Designing a nanobody against a bacterial dehydratase

How does a protein cover an oily surface without stranding the polar groups scattered through it? That is the problem at this site on (3R)-hydroxymyristoyl-[ACP] dehydratase from Flavobacteriaceae. Its loops and helices present phenylalanines, valines and prolines, mixed with an arginine and backbone groups that need hydrogen-bond partners once water is excluded. Our binder is a nanobody of 123 residues.

Target sequence: MILHNFYRITQKSVTAQQRTTEIEINKDHEIYNGHFPGRPVTPGVVLMQLFKEEVERHFQKQLQLVRAENVKFMAVCNPSEDAKVILESEIEETGEFIKLKGLAKNGKGNVLKISSLYRILS

Starting design: EVQLLESGGGEVQPGGSLRLSCAASGFTFDNYILSWYRQAPGKQREWVSTIFVDGETLYAESVKGRFTISRDNAKNTLYLQMSSLRAEDTAVYYCATYDMLSLYLGPNTPDYWGQGTLVTVKP

Co-folded model of the target and the binder:
Amino acid sequence: MILHNFYRITQKSVTAQQRTTEIEINKDHEIYNGHFPGRPVTPGVVLMQLFKEEVERHFQKQLQLVRAENVKFMAVCNPSEDAKVILESEIEETGEFIKLKGLAKNGKGNVLKISSLYRILS
Amino acid sequence: EVQLLESGGGEVQPGGSLRLSCAASGFTFDNYILSWYRQAPGKQREWVSTIFVDGETLYAESVKGRFTISRDNAKNTLYLQMSSLRAEDTAVYYCATYDMLSLYLGPNTPDYWGQGTLVTVKP
Repeated sequence: MILHNFYRITQKSVTAQQRTTEIEINKDHEIYNGHFPGRPVTPGVVLMQLFKEEVERHFQKQLQLVRAENVKFMAVCNPSEDAKVILESEIEETGEFIKLKGLAKNGKGNVLKISSLYRILS
Repeated sequence: EVQLLESGGGEVQPGGSLRLSCAASGFTFDNYILSWYRQAPGKQREWVSTIFVDGETLYAESVKGRFTISRDNAKNTLYLQMSSLRAEDTAVYYCATYDMLSLYLGPNTPDYWGQGTLVTVKP
């Protein structure tokens, strides 16, 4: 991840096809400057990067995002309200590709659903 | 072919009410943060109100308690209900959108703007 000092992992649970990771976001991170007065918003591309890192940790490989689809934002991730985020990853390896179905949640409920396709880098 | 079309502007007496609409097409409306901005003659464009994807709202202090922002995702429409209008509310009102996905890919400004609708509150 390019973002320095953005989050830390606090718990995780891993099976062959599923990964659940609890993280704590640094609510004082500089990415929250300017978006928005009175309500910090975690950008979707940042949440996508968190899922990419989850898949990279799962396989211990570097990946390239090929595409993201079925992206739905159901809530705002505001770490000043709740810095704890649960990343649920459903992972399927198919040849040189890896498919992810991701669900980000916090204490208020679902935040983001996404489907991503990654290529394993050589 | 993103389109944002404001309507509902017009002339009104002090203390009156207007409801602005912004009809949207060409993008996934539900994934966007939606805002109203306004620009009075001779002034810079200023933020008025924002509604987030989860329905939470923020208001500029100058309009708090008088304006209500809302969205109807089924109709792809953003609204601004304005009440207790004052002469200083006279401005061209713009709807504007932020894509939740690409917020930090470029300048910290809205991704799309409407053409505006004029609200005139007579002296």

All structures and binding outcomes here are computed, and none has been checked by experiment. Numbering runs sequentially along each chain, not by an antibody scheme. Each trial alters the parent, the best design so far, and its substitutions carry forward only if it beats that parent. They fall in the nanobody's binding loops, CDR1, CDR2 and CDR3.

Q: Trial 1 makes N to D at position 31, F to G at 52 and V to I at 53. Binder N31 hydrogen-bonds to the backbone of target V71 and F73, F52 lies against target F36, R39, V41 and V76, and V53 touches target A75. Is the interaction predicted to weaken?

A: Yes, greatly, and no reliable bound structure emerges. Losing the aromatic ring is a plausible cause, but this trial cannot separate the substitutions.

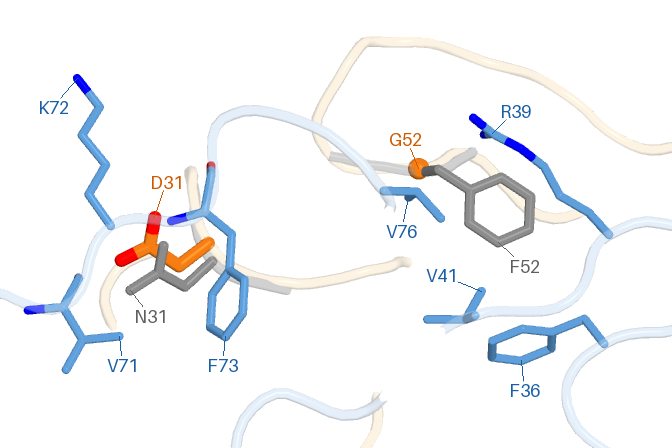
Binder F to G at 52 and N to D at 31, overlaid on the parent's pose, with old side chains gray, new ones orange and target residues, including F36 and F73, blue. Here and below, any dashes link polar atoms that lie close in one sampled model; the discussion ignores those that don't recur across predictions.

Q: Trial 2 makes I to N at position 33, F to W at 52 and L to E at 58. Binder I33 shares target F36 and V41 with binder F52, while L58 grazes target P37 and R39. Would I regret ordering it?

A: Probably; predicted binding gets far worse, and the binder's placement is uncertain. Added polarity or a bulkier ring may suit this nonpolar patch poorly.

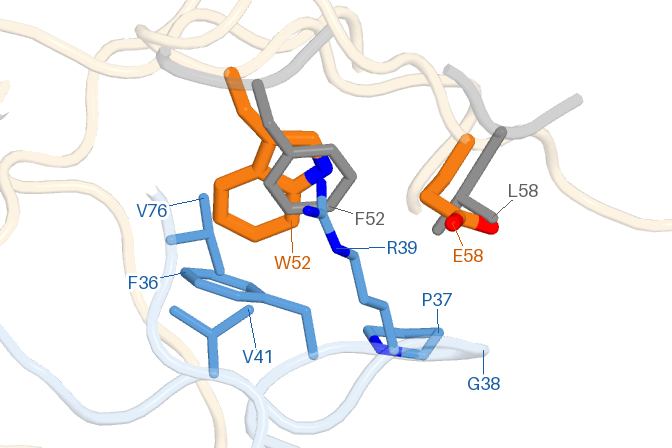
Binder F to W at 52 and L to E at 58, with target F36, P37 and R39.

Q: Trial 3 makes D to E at position 54 and N to Y at 108. Binder D54 forms a salt bridge with target R39, and N108 hydrogen-bonds to the backbone of target G34. What is your best estimate: stronger, weaker or preserved binding?

A: Much weaker, by this estimate, with no dependable pose. Glutamate keeps the charge, so its extra length or the tyrosine's bulk may be responsible.

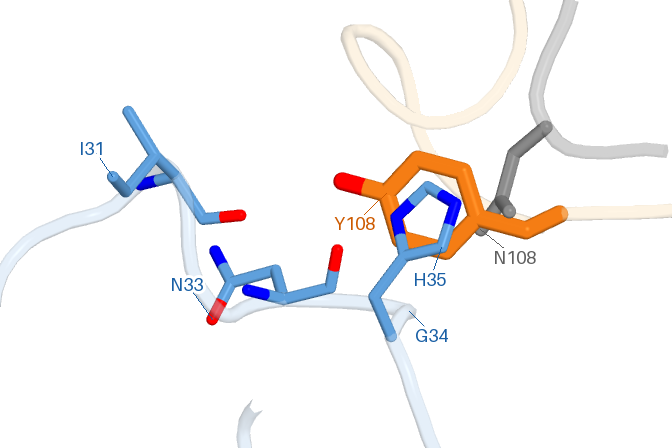
Binder N to Y at 108, overlaid on the parent's pose near target N33, G34 and H35.

Q: Trial 4 makes I to N at position 33, Y to R at 98 and L to Y at 103. Each old residue touches target F36, and binder L103 also meets target H35, V41 and P43. Does this hurt or help?

A: It hurts predicted binding badly, leaving the complex unresolved. Surrounding target F36 with more polar side chains is a likely cost.

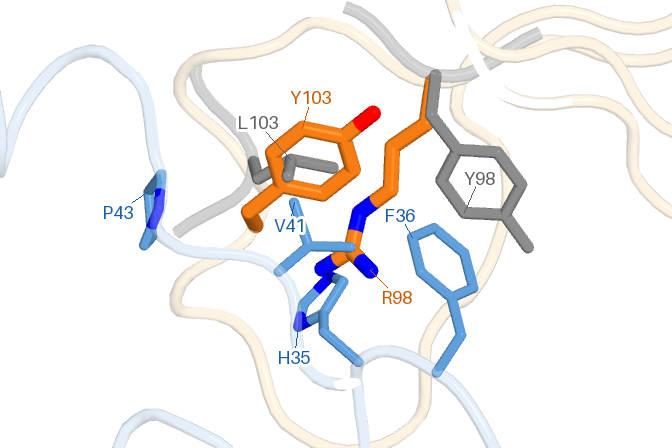
Binder L to Y at 103 and Y to R at 98, overlaid on the parent's pose near target F36 and P43.

Q: Trial 5 makes only E to Y at position 56, where the binder's glutamate rests against target R39. Does the modelled interaction weaken?

A: Yes, sharply, and the binder cannot be placed reliably. A negative charge near the arginine may matter, or the ring may not fit.

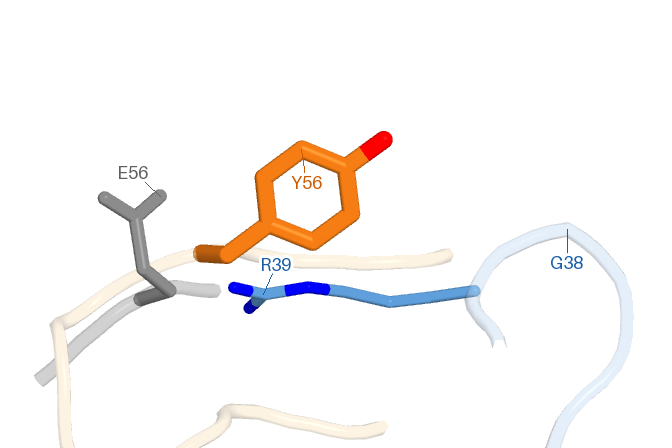
Binder E to Y at 56, with target G38 and R39.

Q: Trial 6 makes Y to W at position 98 and N to D at 108. The old residues contact target F36 and the backbone of target G34, respectively. Is this an order I'd regret?

A: Not really; predicted binding is about the same, so the parent stays. The pose shifts: binder W98 still meets target F36, but binder D108 has no steady partner. Binder T50 and L58 gain packing on target F36, perhaps offsetting contacts that binder M100 and L101 lose, notably with target G44.

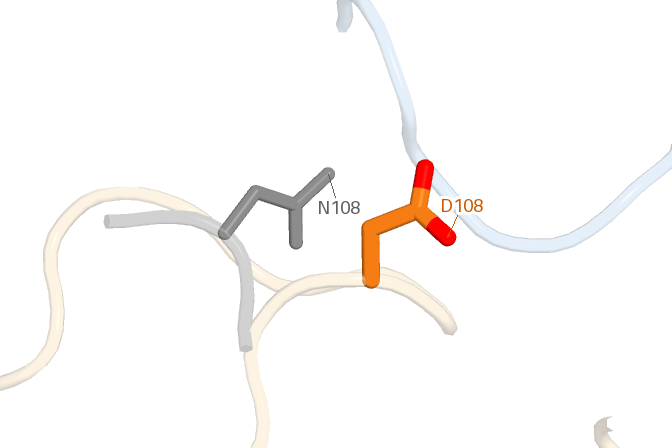
Binder N to D at 108, with the parent overlaid on the new pose and no target residue near enough to draw.

Q: Trial 7 makes F to G at position 52 alone, where the ring touches target F36, R39, V41 and V76. Would you estimate that binding strengthens, weakens or holds?

A: It weakens greatly, by this estimate, and no trustworthy pose remains. Glycine probably leaves a gap and loosens CDR2. This substitution could by itself account for trial 1.

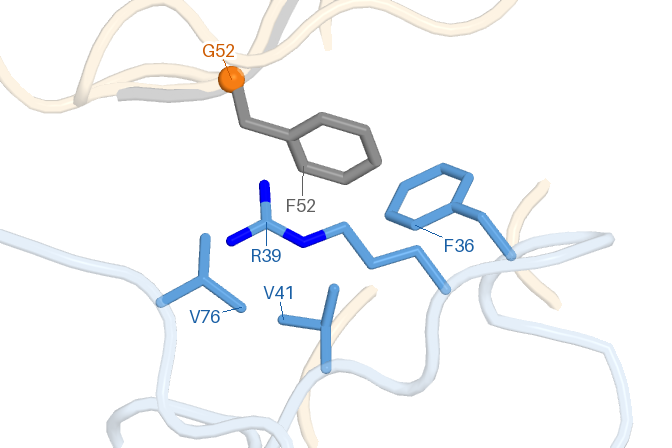
Binder F to G at 52, overlaid on the parent's pose beside target F36, R39, V41 and V76.

Q: Trial 8 makes N to Q at position 31 and V to Y at 53. The asparagine bonds to the backbone of target V71 and F73, and the valine touches target A75. Does the pair hurt or help?

A: It hurts in the prediction, and the binding geometry is unclear. Both side chains grow, so either might crowd this target loop.

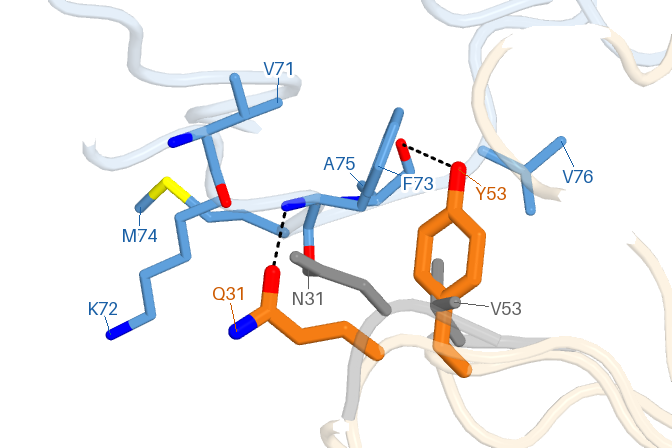
Binder V to Y at 53 and N to Q at 31, along target V71 to V76.

Q: Trial 9 makes L to T at position 101 and N to H at 108. Binder L101 nestles against target G44, V45, M48 and F73, while N108 bonds to target G34. Should we expect a weaker interaction?

A: Yes, it is predicted to weaken, with no settled pose. Small, polar threonine may cover that oily surface poorly, though histidine could contribute.

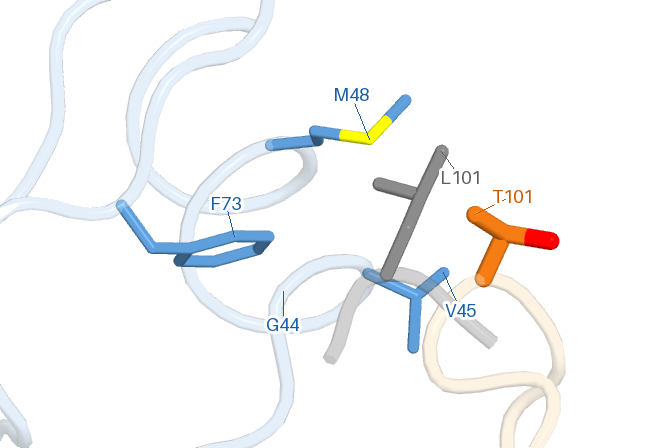
Binder L to T at 101, with target G44, V45, M48 and F73.

Q: Trial 10 makes only N to Q at position 31, whose amide bonds to the backbone of target V71 and F73. Would I be sorry to order it?

A: Probably; computed binding gets worse and the pose is doubtful. One extra methylene may misalign the amide. This could explain trial 8, leaving the effect of its tyrosine unknown.

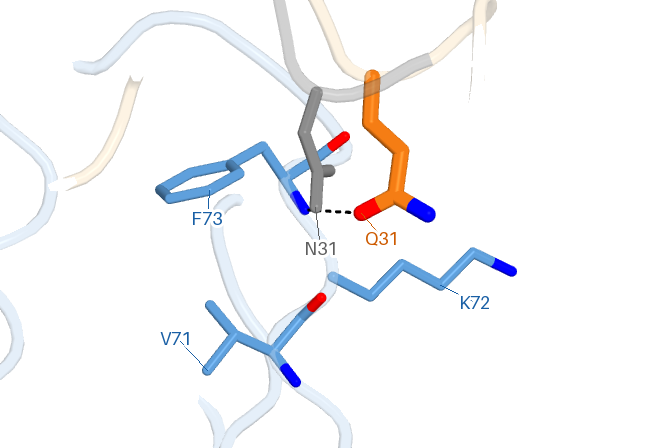
Binder N to Q at 31, with target V71, K72 and F73.

Q: Trial 11 makes I to V at position 33, L to G at 101 and N to H at 108. The old residues' target partners include F36, M48 and G34, respectively. What is your best estimate for binding?

A: It weakens greatly, by this estimate, without a credible complex. The drop exceeds that of trial 9, which shares the histidine, suggesting a cost from stripping nonpolar bulk at binder position 101, 33 or both.

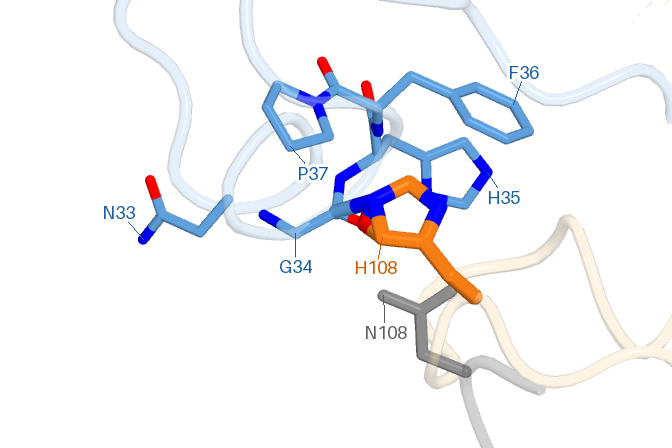
Binder N to H at 108, near target N33 to P37.

Q: Trial 12 makes E to D at position 56 and L to W at 101. The glutamate touches target R39, and the leucine target G44, V45, M48 and F73. Does this help or hurt?

A: It hurts predicted binding, and the new contacts cannot be read reliably. The shorter acid may reach less well, or tryptophan may be too large.

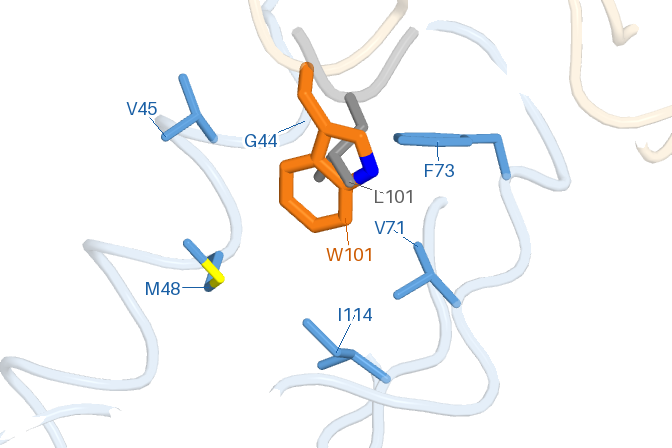
Binder L to W at 101, with target V45, M48, F73 and I114.

Q: Trial 13 makes V to F at position 53, where valine touches target A75. Does the predicted interaction weaken?

A: No, it is predicted to tighten, and this becomes the parent. Binder F53 spreads across target F73, M74, A75 and V76, and that broader nonpolar cover probably explains the gain. Other contacts rearrange: binder T50 reaches target F36, while binder L101 loses its backbone hydrogen bond with target V45.

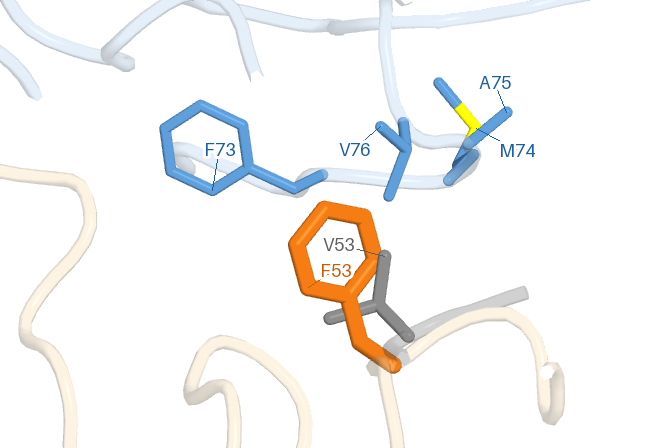
Binder V to F at 53, with target F73, M74, A75 and V76.

Q: Trial 14 makes F to I at position 53, replacing the ring that spans target F73 to V76. Would I regret this order?

A: Probably; modelled binding gets worse, so phenylalanine stays. Binder I53 reaches only target F73, although binder L101 regains its backbone bond. Like valine, isoleucine seems too short to cover this stretch.

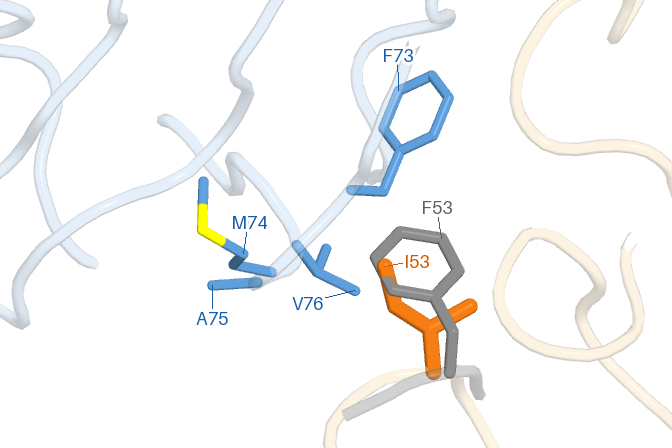
Binder F to I at 53, with target F73 to V76.

Q: Trial 15 makes Y to N at position 98, L to M at 101 and L to I at 105. In the parent these touch target F36, F73 and P43, respectively. Do you estimate stronger, weaker or unchanged binding?

A: Stronger, by this estimate, and all three carry forward. Binder N98 keeps target F36, and binder M101 reaches target G44, V45 and M48 as well as F73. Binder I105 covers target F36, V41 and P43, and its backbone hydrogen-bonds to target H35. A snugger CDR3 is a likely reason, but no substitution can be credited alone.

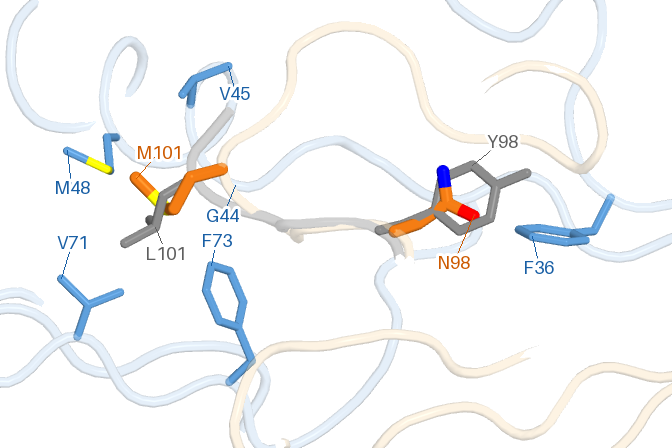
Binder L to M at 101 and Y to N at 98, with target F36, V45, M48 and F73.

Q: Trial 16 makes F to L at position 52, D to N at 54 and P to N at 107. The ring touches target F36, R39, V41 and V76, the acid pairs with target R39, and the proline lies against target H35 and F36. Does this hurt or help?

A: It hurts predicted binding severely, and no convincing pose is found. Neutralizing the acid rules out its salt bridge, and the other substitutions may thin the packing around target F36.

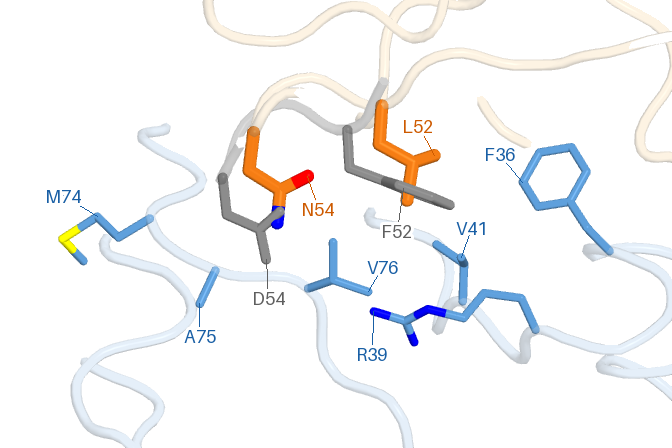
Binder F to L at 52 and D to N at 54, with target F36, R39 and V76.

Q: Trial 17 makes N to P at position 31 and S to A at 102. Binder N31 now bonds to the backbone of target V71 and touches target F73, while S102 only brushes target P43 and V45. Is the interaction expected to weaken?

A: No, the predicted interaction is essentially unaffected, and the parent stays. Proline gives up the hydrogen bond but still touches target F73, and alanine remains peripheral. Fit may matter more than that bond, though glutamine was tested in an earlier parent.

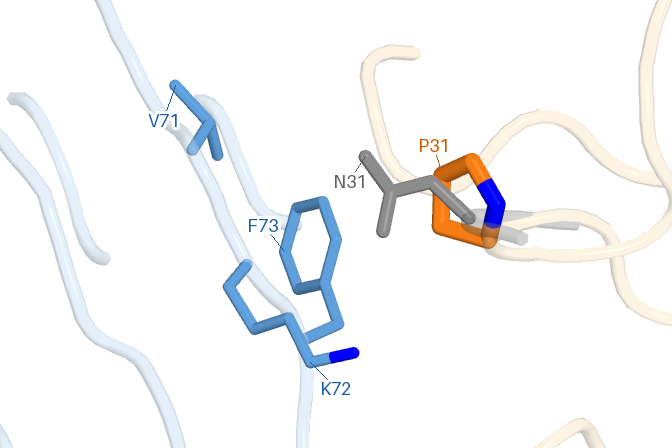
Binder N to P at 31, with target V71, K72 and F73.

Q: Trial 18 makes D to S at position 99 and G to R at 106. Binder D99 has no steady target partner, and G106 skims target G34, H35 and F36. Would I regret ordering this pair?

A: No, it improves predicted binding, and both substitutions are kept. Binder R106 hydrogen-bonds to the backbone of target N33 and rests on target G34, while binder S99 makes no lasting contact. Binder N31 loses its bond to target V71, and binder M101 its contact with target G44. The arginine offers a plausible explanation, but removing the acid may also count.

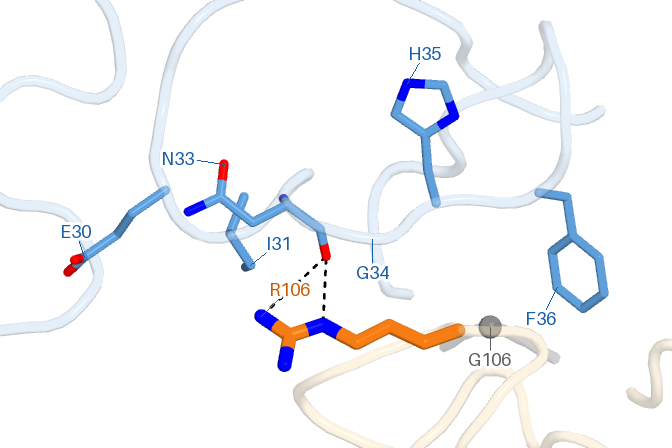
Binder G to R at 106, with target N33, G34, H35 and F36.

The design from trial 18 is the best overall, with a confidently modelled interface and far better predicted binding than the start. It carries V to F at position 53, Y to N at 98, D to S at 99, L to M at 101, L to I at 105 and G to R at 106.

Final design: EVQLLESGGGEVQPGGSLRLSCAASGFTFDNYILSWYRQAPGKQREWVSTIFFDGETLYAESVKGRFTISRDNAKNTLYLQMSSLRAEDTAVYYCATNSMMSLYIRPNTPDYWGQGTLVTVKP

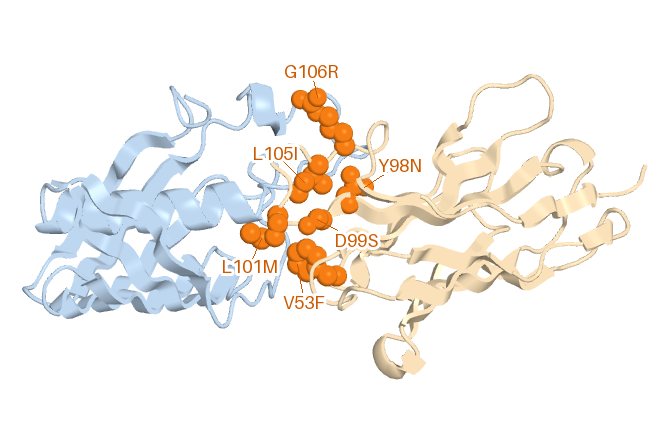
The final complex, with the target pale blue, the binder pale orange and side chains that differ from the start as orange spheres.

What does this target want? The predictions favor broad nonpolar cover around its F36 and F73. The clearest evidence is for phenylalanine at binder positions 52 and 53, each tested by single substitution. Binder I33, I105 and P107 add packing on target F36, and binder M100 and M101 bring flexible nonpolar side chains to target F73.

Around that core, the favored design keeps the binder acids D54 and E56 beside target R39. It also supplies partners for the target's backbone, through the main chain of binder M100 and through binder D54 and R106, although the arginine is never tested alone. Binder position 98 seems more permissive, since tyrosine, tryptophan and asparagine all reach target F36.

In the binder, the predictions argue against glycine at 52, small branched residues at 53, tyrosine at 56 and glutamine at 31. Less firmly, because the substitutions come in groups, they discourage leucine or tryptophan at 52, a polar residue at 33, replacing the aspartate at 54, and a tiny, polar or very bulky residue at 101.